Biochemist: The target is a phosphotransferase system EIIB component type 2/3 domain-containing protein from Bacillota: MQSKRKILVICALGYATSTMIKKTIEDFLKEKGISGWKVDAVGLNMSEGPVKDAAVIVSSLELNPKDYAVPIVNGISLISGINKEGALKEILELVQKAEAANG

The starting binder is an antibody Fv: VH: EVQLLESGGGLVQPGGSLRLSCAASGFTFSDSDFSWVRQAPGKGLEWVSSIFSDDGKTYYADSVKGRFTISRDNSKNTLYLQMNSLRAEDTAVYYCARSSEDEYGALLGMDVWGQGTTVTVSS VL: QAVLTQPASLSASPGASASLTCTLRSGISVNFNFIYWYQQKPGSPPQYLLRYLTDSEKQQGSGVPSRFSGSKDASANAGILLISGLQSEDEADYYCMIHRGYIRVFGGGTKLTVL

Folding the sequences together gives this model.
């Protein structure tokens, strides 16, 4: 519970795209005045351990939800700009839900 | 016409050194990731080393770590493999290969391969 | 203890299908790995065929015919390369590959004979 203030960004191997997504999320949380959340980026093949500590996954890949215990947000929207505000709103809602669950 | 051309192979004694080159043409060299892959006579493929364009980080197979160094010269569109302390088991055809990311950063396979250059380590 | 295991050989008739397997070592889940496939003909460098994670996360190499496709058998912890409508030119060695972090690991290869 306490270790679950983490957003995990999953990309194919953690290249420039994952860094861009991570920075976009970090800037958004700062803009909303949200602190105490960690945003980490990892390649898919290194993600199996890190997903266990995540409250939210943001992925540039079409992941199978059955393999994950937490919600997955579409990270491609953050790269392309198409429906970027929708994806960020979904992240905010999940972050707020996670904070309220421990309140 | 996207091309990779290896050179610098040859016969060398154990303990010797050799530098392989891979000349690239027909694409933006500085945006691409590169690997060296080798194939011993009659054997399968073995990854040797990679260099990534976004941060310049390098990675090596355990069998060559500390002996081989991958590098790139973007001004010459050339990839290098410096091989030191060569052993008989390093005998192989050495391929250079390019990999790219798609529009969304998902890694494509090694989509362009050179023809290979032969390294023979024998006394 | 090999990271990737491929059968050494496989034979199939022209016009039939061949199913080439790539089994990951216990402790490495096929579900968390793209499986990359390469074809190599004698005297030539390897050629990239495709990669497969899921039906919605896959990519065909440039110029690779659609009769080459990827899939997985999760119960066997294996990636699969399916070649349908086999042609004589499909006779080749086939290698699977995965990433382990930033390093790459090839399987031992399967020699496909078409006869």

How does it sit?

Structural biologist: All structures and binding outcomes here are computed predictions, not measurements. With each chain numbered sequentially, heavy-chain Phe52, Tyr104 and Leu107 cover target Tyr15, Ile76, Ile79 and Leu13. Light-chain Phe32 meets target Glu48 and Tyr68, while light-chain Phe34 rests against target Ala12, Leu44 and Leu61. This is our first template.

Biochemist: Heavy-chain Asp54 grazes target Tyr15 and Ala16, and heavy-chain Ala106 grazes target Ala12 and Leu61. Does Asp54→Tyr + Ala106→Glu favour binding?

Structural biologist: It favours predicted binding and becomes the template. Tyr54 lies against target Tyr15 and Ala16, while Glu106 hydrogen-bonds to target Ser60 and the Ala12 backbone. Both larger side chains plausibly fill gaps, though their contributions aren't separated.

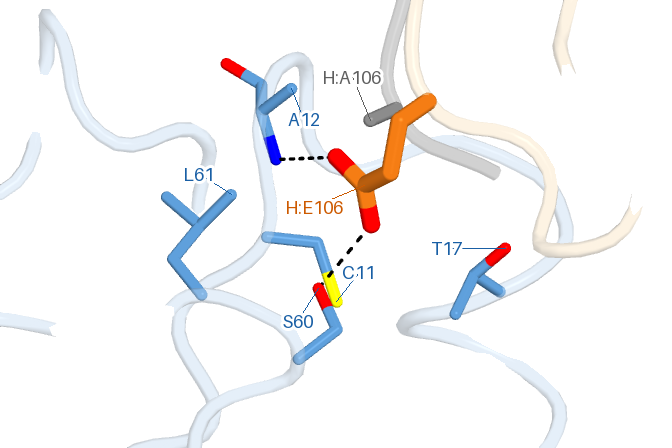
Heavy-chain Ala106→Glu, old side chain gray and new orange, with target Ala12, Thr17 and Ser60 in blue. Each close-up shows one of several predicted models, with close polar atoms joined by dashes; a bond that most other predictions lack is treated as absent in the text.

Biochemist: Heavy-chain Glu101 has no steady contact, and light-chain Tyr102 covers target Leu13 and Tyr15. Does Glu101→His + Tyr102→Asn make a weaker binder?

Structural biologist: A stronger one is predicted, so both carry forward. His101 and heavy-chain Asp33 hydrogen-bond to target Tyr15, perhaps outweighing the lost ring, as Asn102 only brushes target Leu13.

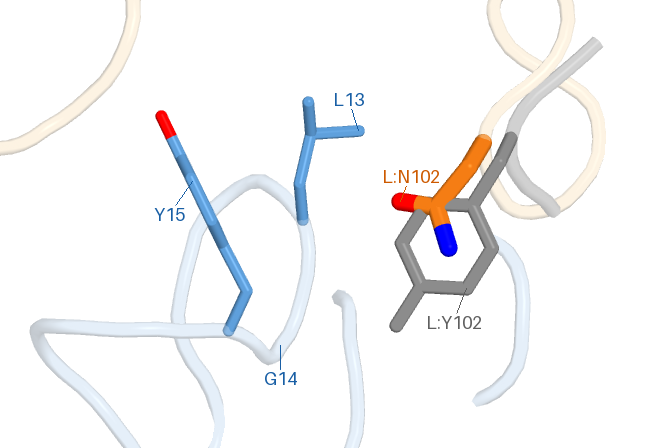
Light-chain Tyr102→Asn beside target Leu13 and Tyr15.

Biochemist: Heavy-chain Asp55 has no steady contact, and light-chain Arg100 skims target Asn45. True or false: Asp55→Asn + Arg100→Leu binds less well than the template.

Structural biologist: True, far less well in the prediction. No reliable pose emerges, so contacts can't explain why.

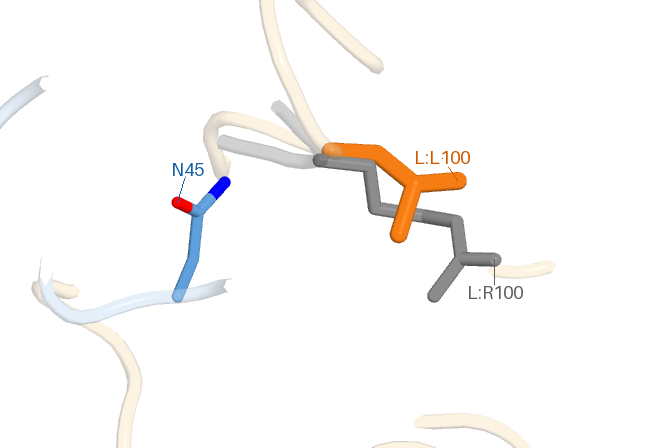
Light-chain Arg100→Leu beside target Asn45.

Biochemist: Heavy-chain Tyr54 covers target Tyr15 and Ala16, and light-chain Arg100 still skims target Asn45. Which way does Tyr54→Asn + Arg100→Tyr push binding?

Structural biologist: Downward, as modelled. Both positions keep their partners. Asparagine may offer too little surface, but either substitution could be responsible.

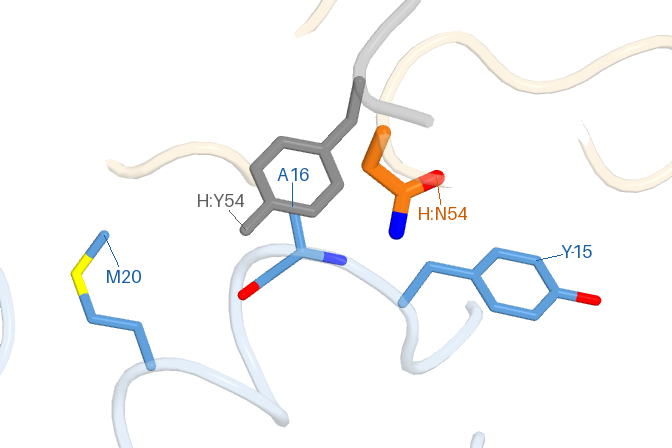
Heavy-chain Tyr54→Asn beside target Tyr15 and Ala16.

Biochemist: Heavy-chain Tyr104 contacts target Thr17, Ile76 and Ile79, and light-chain Glu57 contacts target Leu61 and Glu62. Does Tyr104→Leu + Glu57→Asn damage binding?

Structural biologist: Predicted binding suffers greatly. Leu104 loses target Ile79, and Asn57 loses a hydrogen bond to the target's Glu62 backbone. Both replacements may be too short.

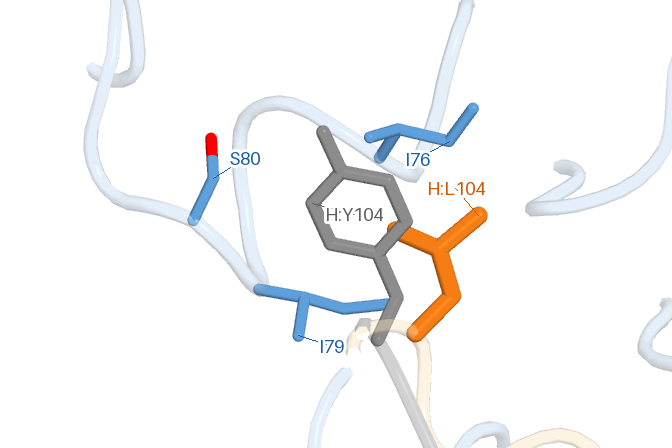
Heavy-chain Tyr104→Leu beside target Ile76 and Ile79.

Biochemist: Heavy-chain His101 hydrogen-bonds to target Tyr15, while light-chain Arg100 grazes target Asn45. Does His101→Gln + Arg100→Ile favour or disfavour binding?

Structural biologist: It strongly disfavours predicted binding. The binder's placement is too uncertain to suggest a cause.

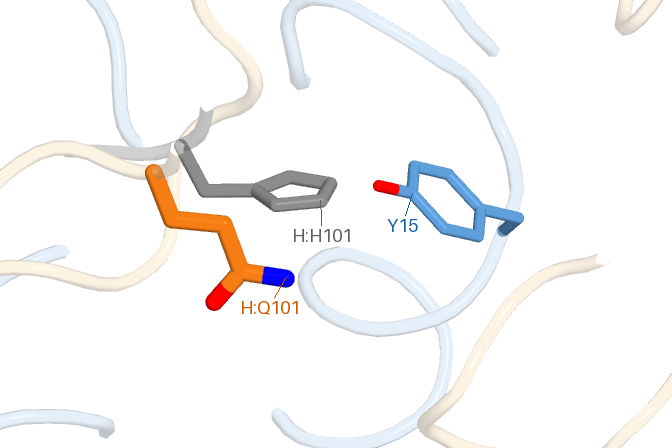
Heavy-chain His101→Gln beside target Tyr15.

Biochemist: Heavy-chain Glu106 touches target Cys11 and Thr17 and hydrogen-bonds to Ala12 and Ser60, whereas heavy-chain Asp111 has no regular partner. Would Glu106→Thr + Asp111→Gln weaken the binder?

Structural biologist: Yes, it is predicted to be weaker. Thr106 merely rests on target Ala12, and Gln111 stays unengaged. Threonine probably lacks the reach for glutamate's hydrogen bonds.

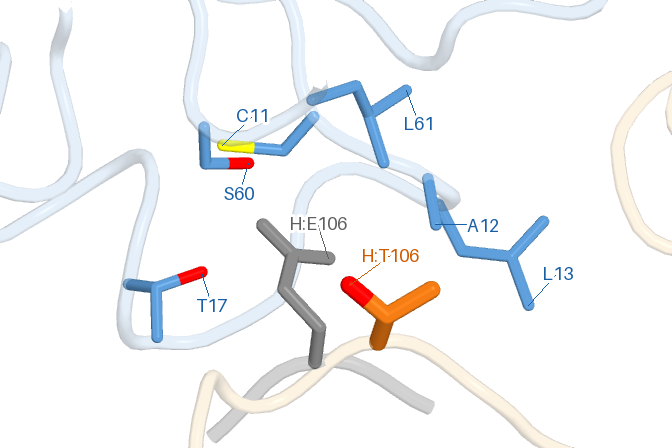
Heavy-chain Glu106→Thr beside target Cys11, Ala12 and Ser60.

Biochemist: Heavy-chain Phe52 lies against target Leu13 and Tyr15. True or false: Phe52→Val falls short of the template.

Structural biologist: False; computed binding is about the same, and the template stays. Val52 loses target Leu13 but keeps Tyr15, so a smaller hydrophobic group seems sufficient.

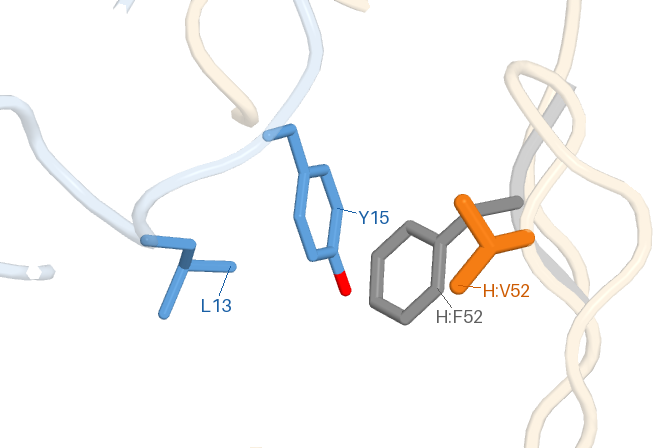
Heavy-chain Phe52→Val beside target Leu13 and Tyr15.

Biochemist: In the light chain, Leu53 meets target Leu44 and Arg100 brushes target Asn45. Where does Leu53→Ile + Arg100→Tyr take binding?

Structural biologist: Downward, in the prediction. Ile53 hardly reaches target Leu44, and Tyr100 remains marginal. Branching nearer the backbone may fit position 53 poorly, though that effect isn't isolated.

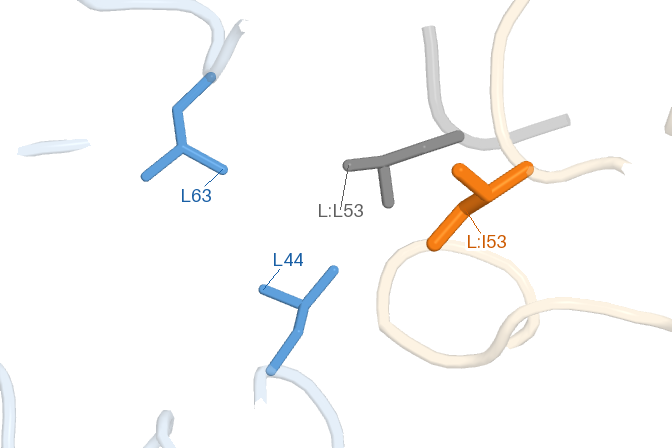
Light-chain Leu53→Ile beside target Leu44 and Leu63.

Biochemist: Light-chain His99 rests on target Leu13, which light-chain Asn102 just brushes. Does His99→Gln + Asn102→Asp harm binding?

Structural biologist: Modelled binding suffers badly. Gln99 contacts target Leu13 and Asn45, but Asp102 disengages, and heavy-chain Glu106 loses packing against target Cys11 and Ser60. A charge near hydrophobic target Leu13 may be costly.

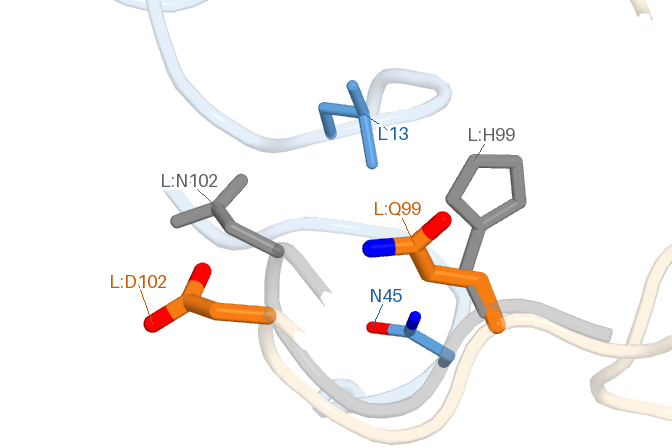
Light-chain His99→Gln + Asn102→Asp beside target Leu13 and Asn45.

Biochemist: Heavy-chain Leu107 meets target Leu13, and light-chain Leu53 meets target Leu44. Is Leu107→Asp + Leu53→Val favourable or unfavourable?

Structural biologist: Unfavourable for predicted binding, although both contacts survive. Aspartate probably suits a leucine partner poorly, and valine offers less hydrophobic surface.

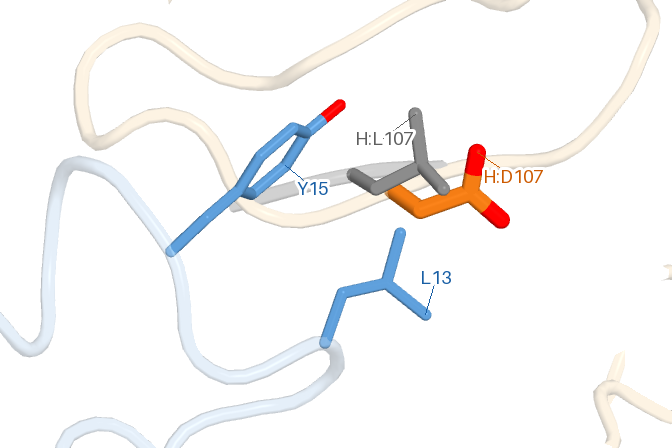
Heavy-chain Leu107→Asp beside target Leu13 and Tyr15.

Biochemist: In the light chain, Phe32 covers target Glu48 and Tyr68, and Asn33 skims target Leu44 and Asn45. Is Phe32→Asn + Asn33→Leu a weaker variant?

Structural biologist: Yes, much weaker as modelled. Asn32 contacts target Leu44 instead, and Leu33 settles against target Asn45. Losing the aromatic pairing with target Tyr68 may contribute.

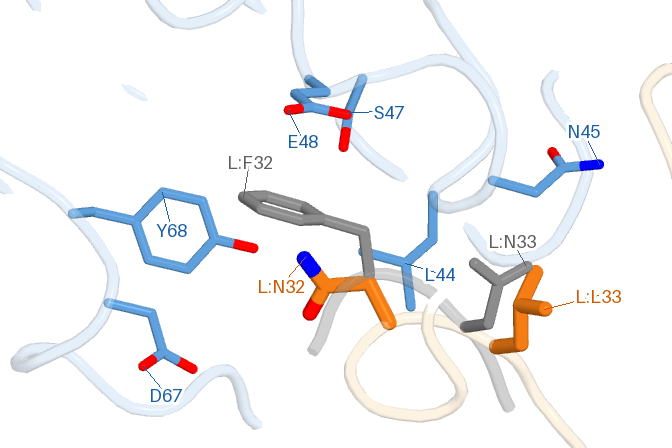
Light-chain Phe32→Asn + Asn33→Leu beside target Leu44, Asn45, Glu48 and Tyr68.

Biochemist: Light-chain Ser56 grazes target Glu62, and light-chain Ile103 makes no lasting contact. True or false: Ser56→Thr + Ile103→Gly binds less well.

Structural biologist: False; it is predicted to bind better and becomes the template. Thr56 sits against target Glu62, heavy-chain Tyr54 reaches target Thr19, and heavy-chain Glu106 adds a backbone hydrogen bond to target Thr17. The extra methyl may help, or glycine may let the loops settle.

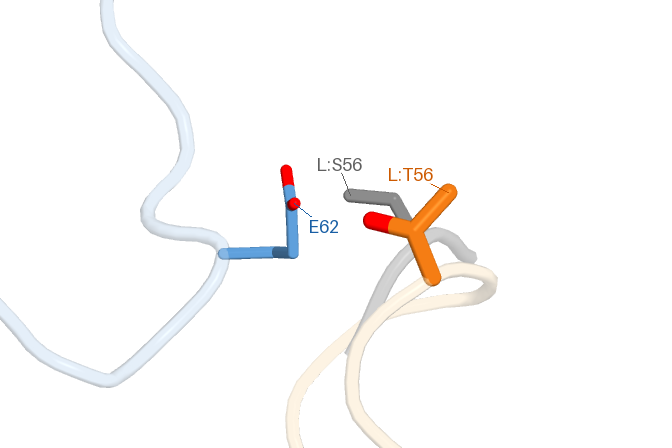
Light-chain Ser56→Thr beside target Glu62.

Biochemist: Light-chain Phe32 still covers target Glu48 and Tyr68. In which direction does Phe32→Val alone move binding?

Structural biologist: Predicted binding goes down. Val32 trades those partners for target Leu44 and Asn45, suggesting that the ring's reach matters beyond simple hydrophobicity.

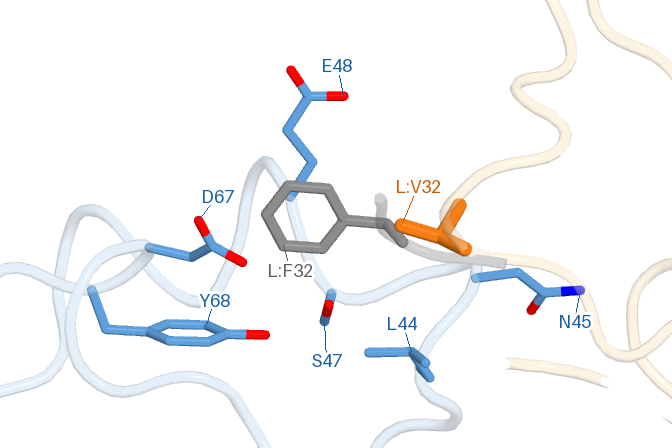
Light-chain Phe32→Val beside target Leu44, Asn45, Glu48 and Tyr68.

Biochemist: Light-chain Asn102 only brushes target Leu13. Does Asn102→Tyr damage binding?

Structural biologist: No, computed binding improves, and the substitution is kept. The restored ring spans target Leu13, Tyr15 and Met46, a patch that apparently suits aromatics, and heavy-chain Tyr59 hydrogen-bonds to target Tyr15. The earlier gain on removing this tyrosine therefore probably comes from the accompanying heavy-chain His101.

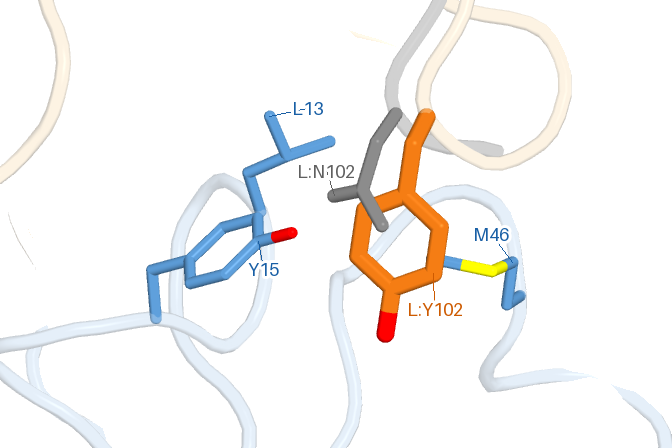
Light-chain Asn102→Tyr beside target Leu13, Tyr15 and Met46.

Biochemist: Which variant is best overall?

Structural biologist: This last one, predicted to bind far better than the start: VH: EVQLLESGGGLVQPGGSLRLSCAASGFTFSDSDFSWVRQAPGKGLEWVSSIFSYDGKTYYADSVKGRFTISRDNSKNTLYLQMNSLRAEDTAVYYCARSSHDEYGELLGMDVWGQGTTVTVSS VL: QAVLTQPASLSASPGASASLTCTLRSGISVNFNFIYWYQQKPGSPPQYLLRYLTDTEKQQGSGVPSRFSGSKDASANAGILLISGLQSEDEADYYCMIHRGYGRVFGGGTKLTVL

It carries heavy-chain Asp54→Tyr + Glu101→His + Ala106→Glu and light-chain Ser56→Thr + Ile103→Gly.

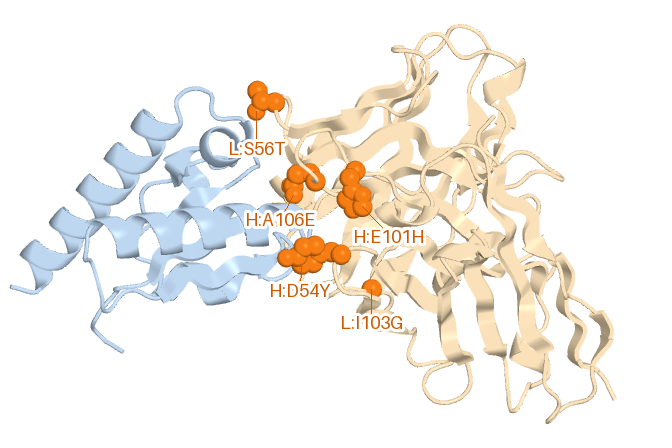
The final complex, target pale blue and binder pale orange, with side chains that differ from the start as orange spheres.

Biochemist: So what does this target want?

Structural biologist: The predictions favour aromatic rings at light-chain 32, against target Tyr68, and light-chain 102, over target Leu13, Tyr15 and Met46. Single substitutions support both, and show that heavy-chain 52 tolerates valine.

Paired substitutions give less certain guidance. In the heavy chain, they favour Glu106 for hydrogen bonds to target Ala12 and Ser60, tyrosines at 54 and 104 for broad packing, hydrophobic Leu107, and His101, although it has no steady contact in the final complex. In the light chain, they favour Leu53 against target Leu44, Thr56 and Glu57 beside target Glu62, and Gly103.

They argue against shrinking these rings or glutamates, or placing aspartate near target Leu13. Light-chain Arg100 also seems worth keeping: every variant replacing it fares worse, though none changes it alone.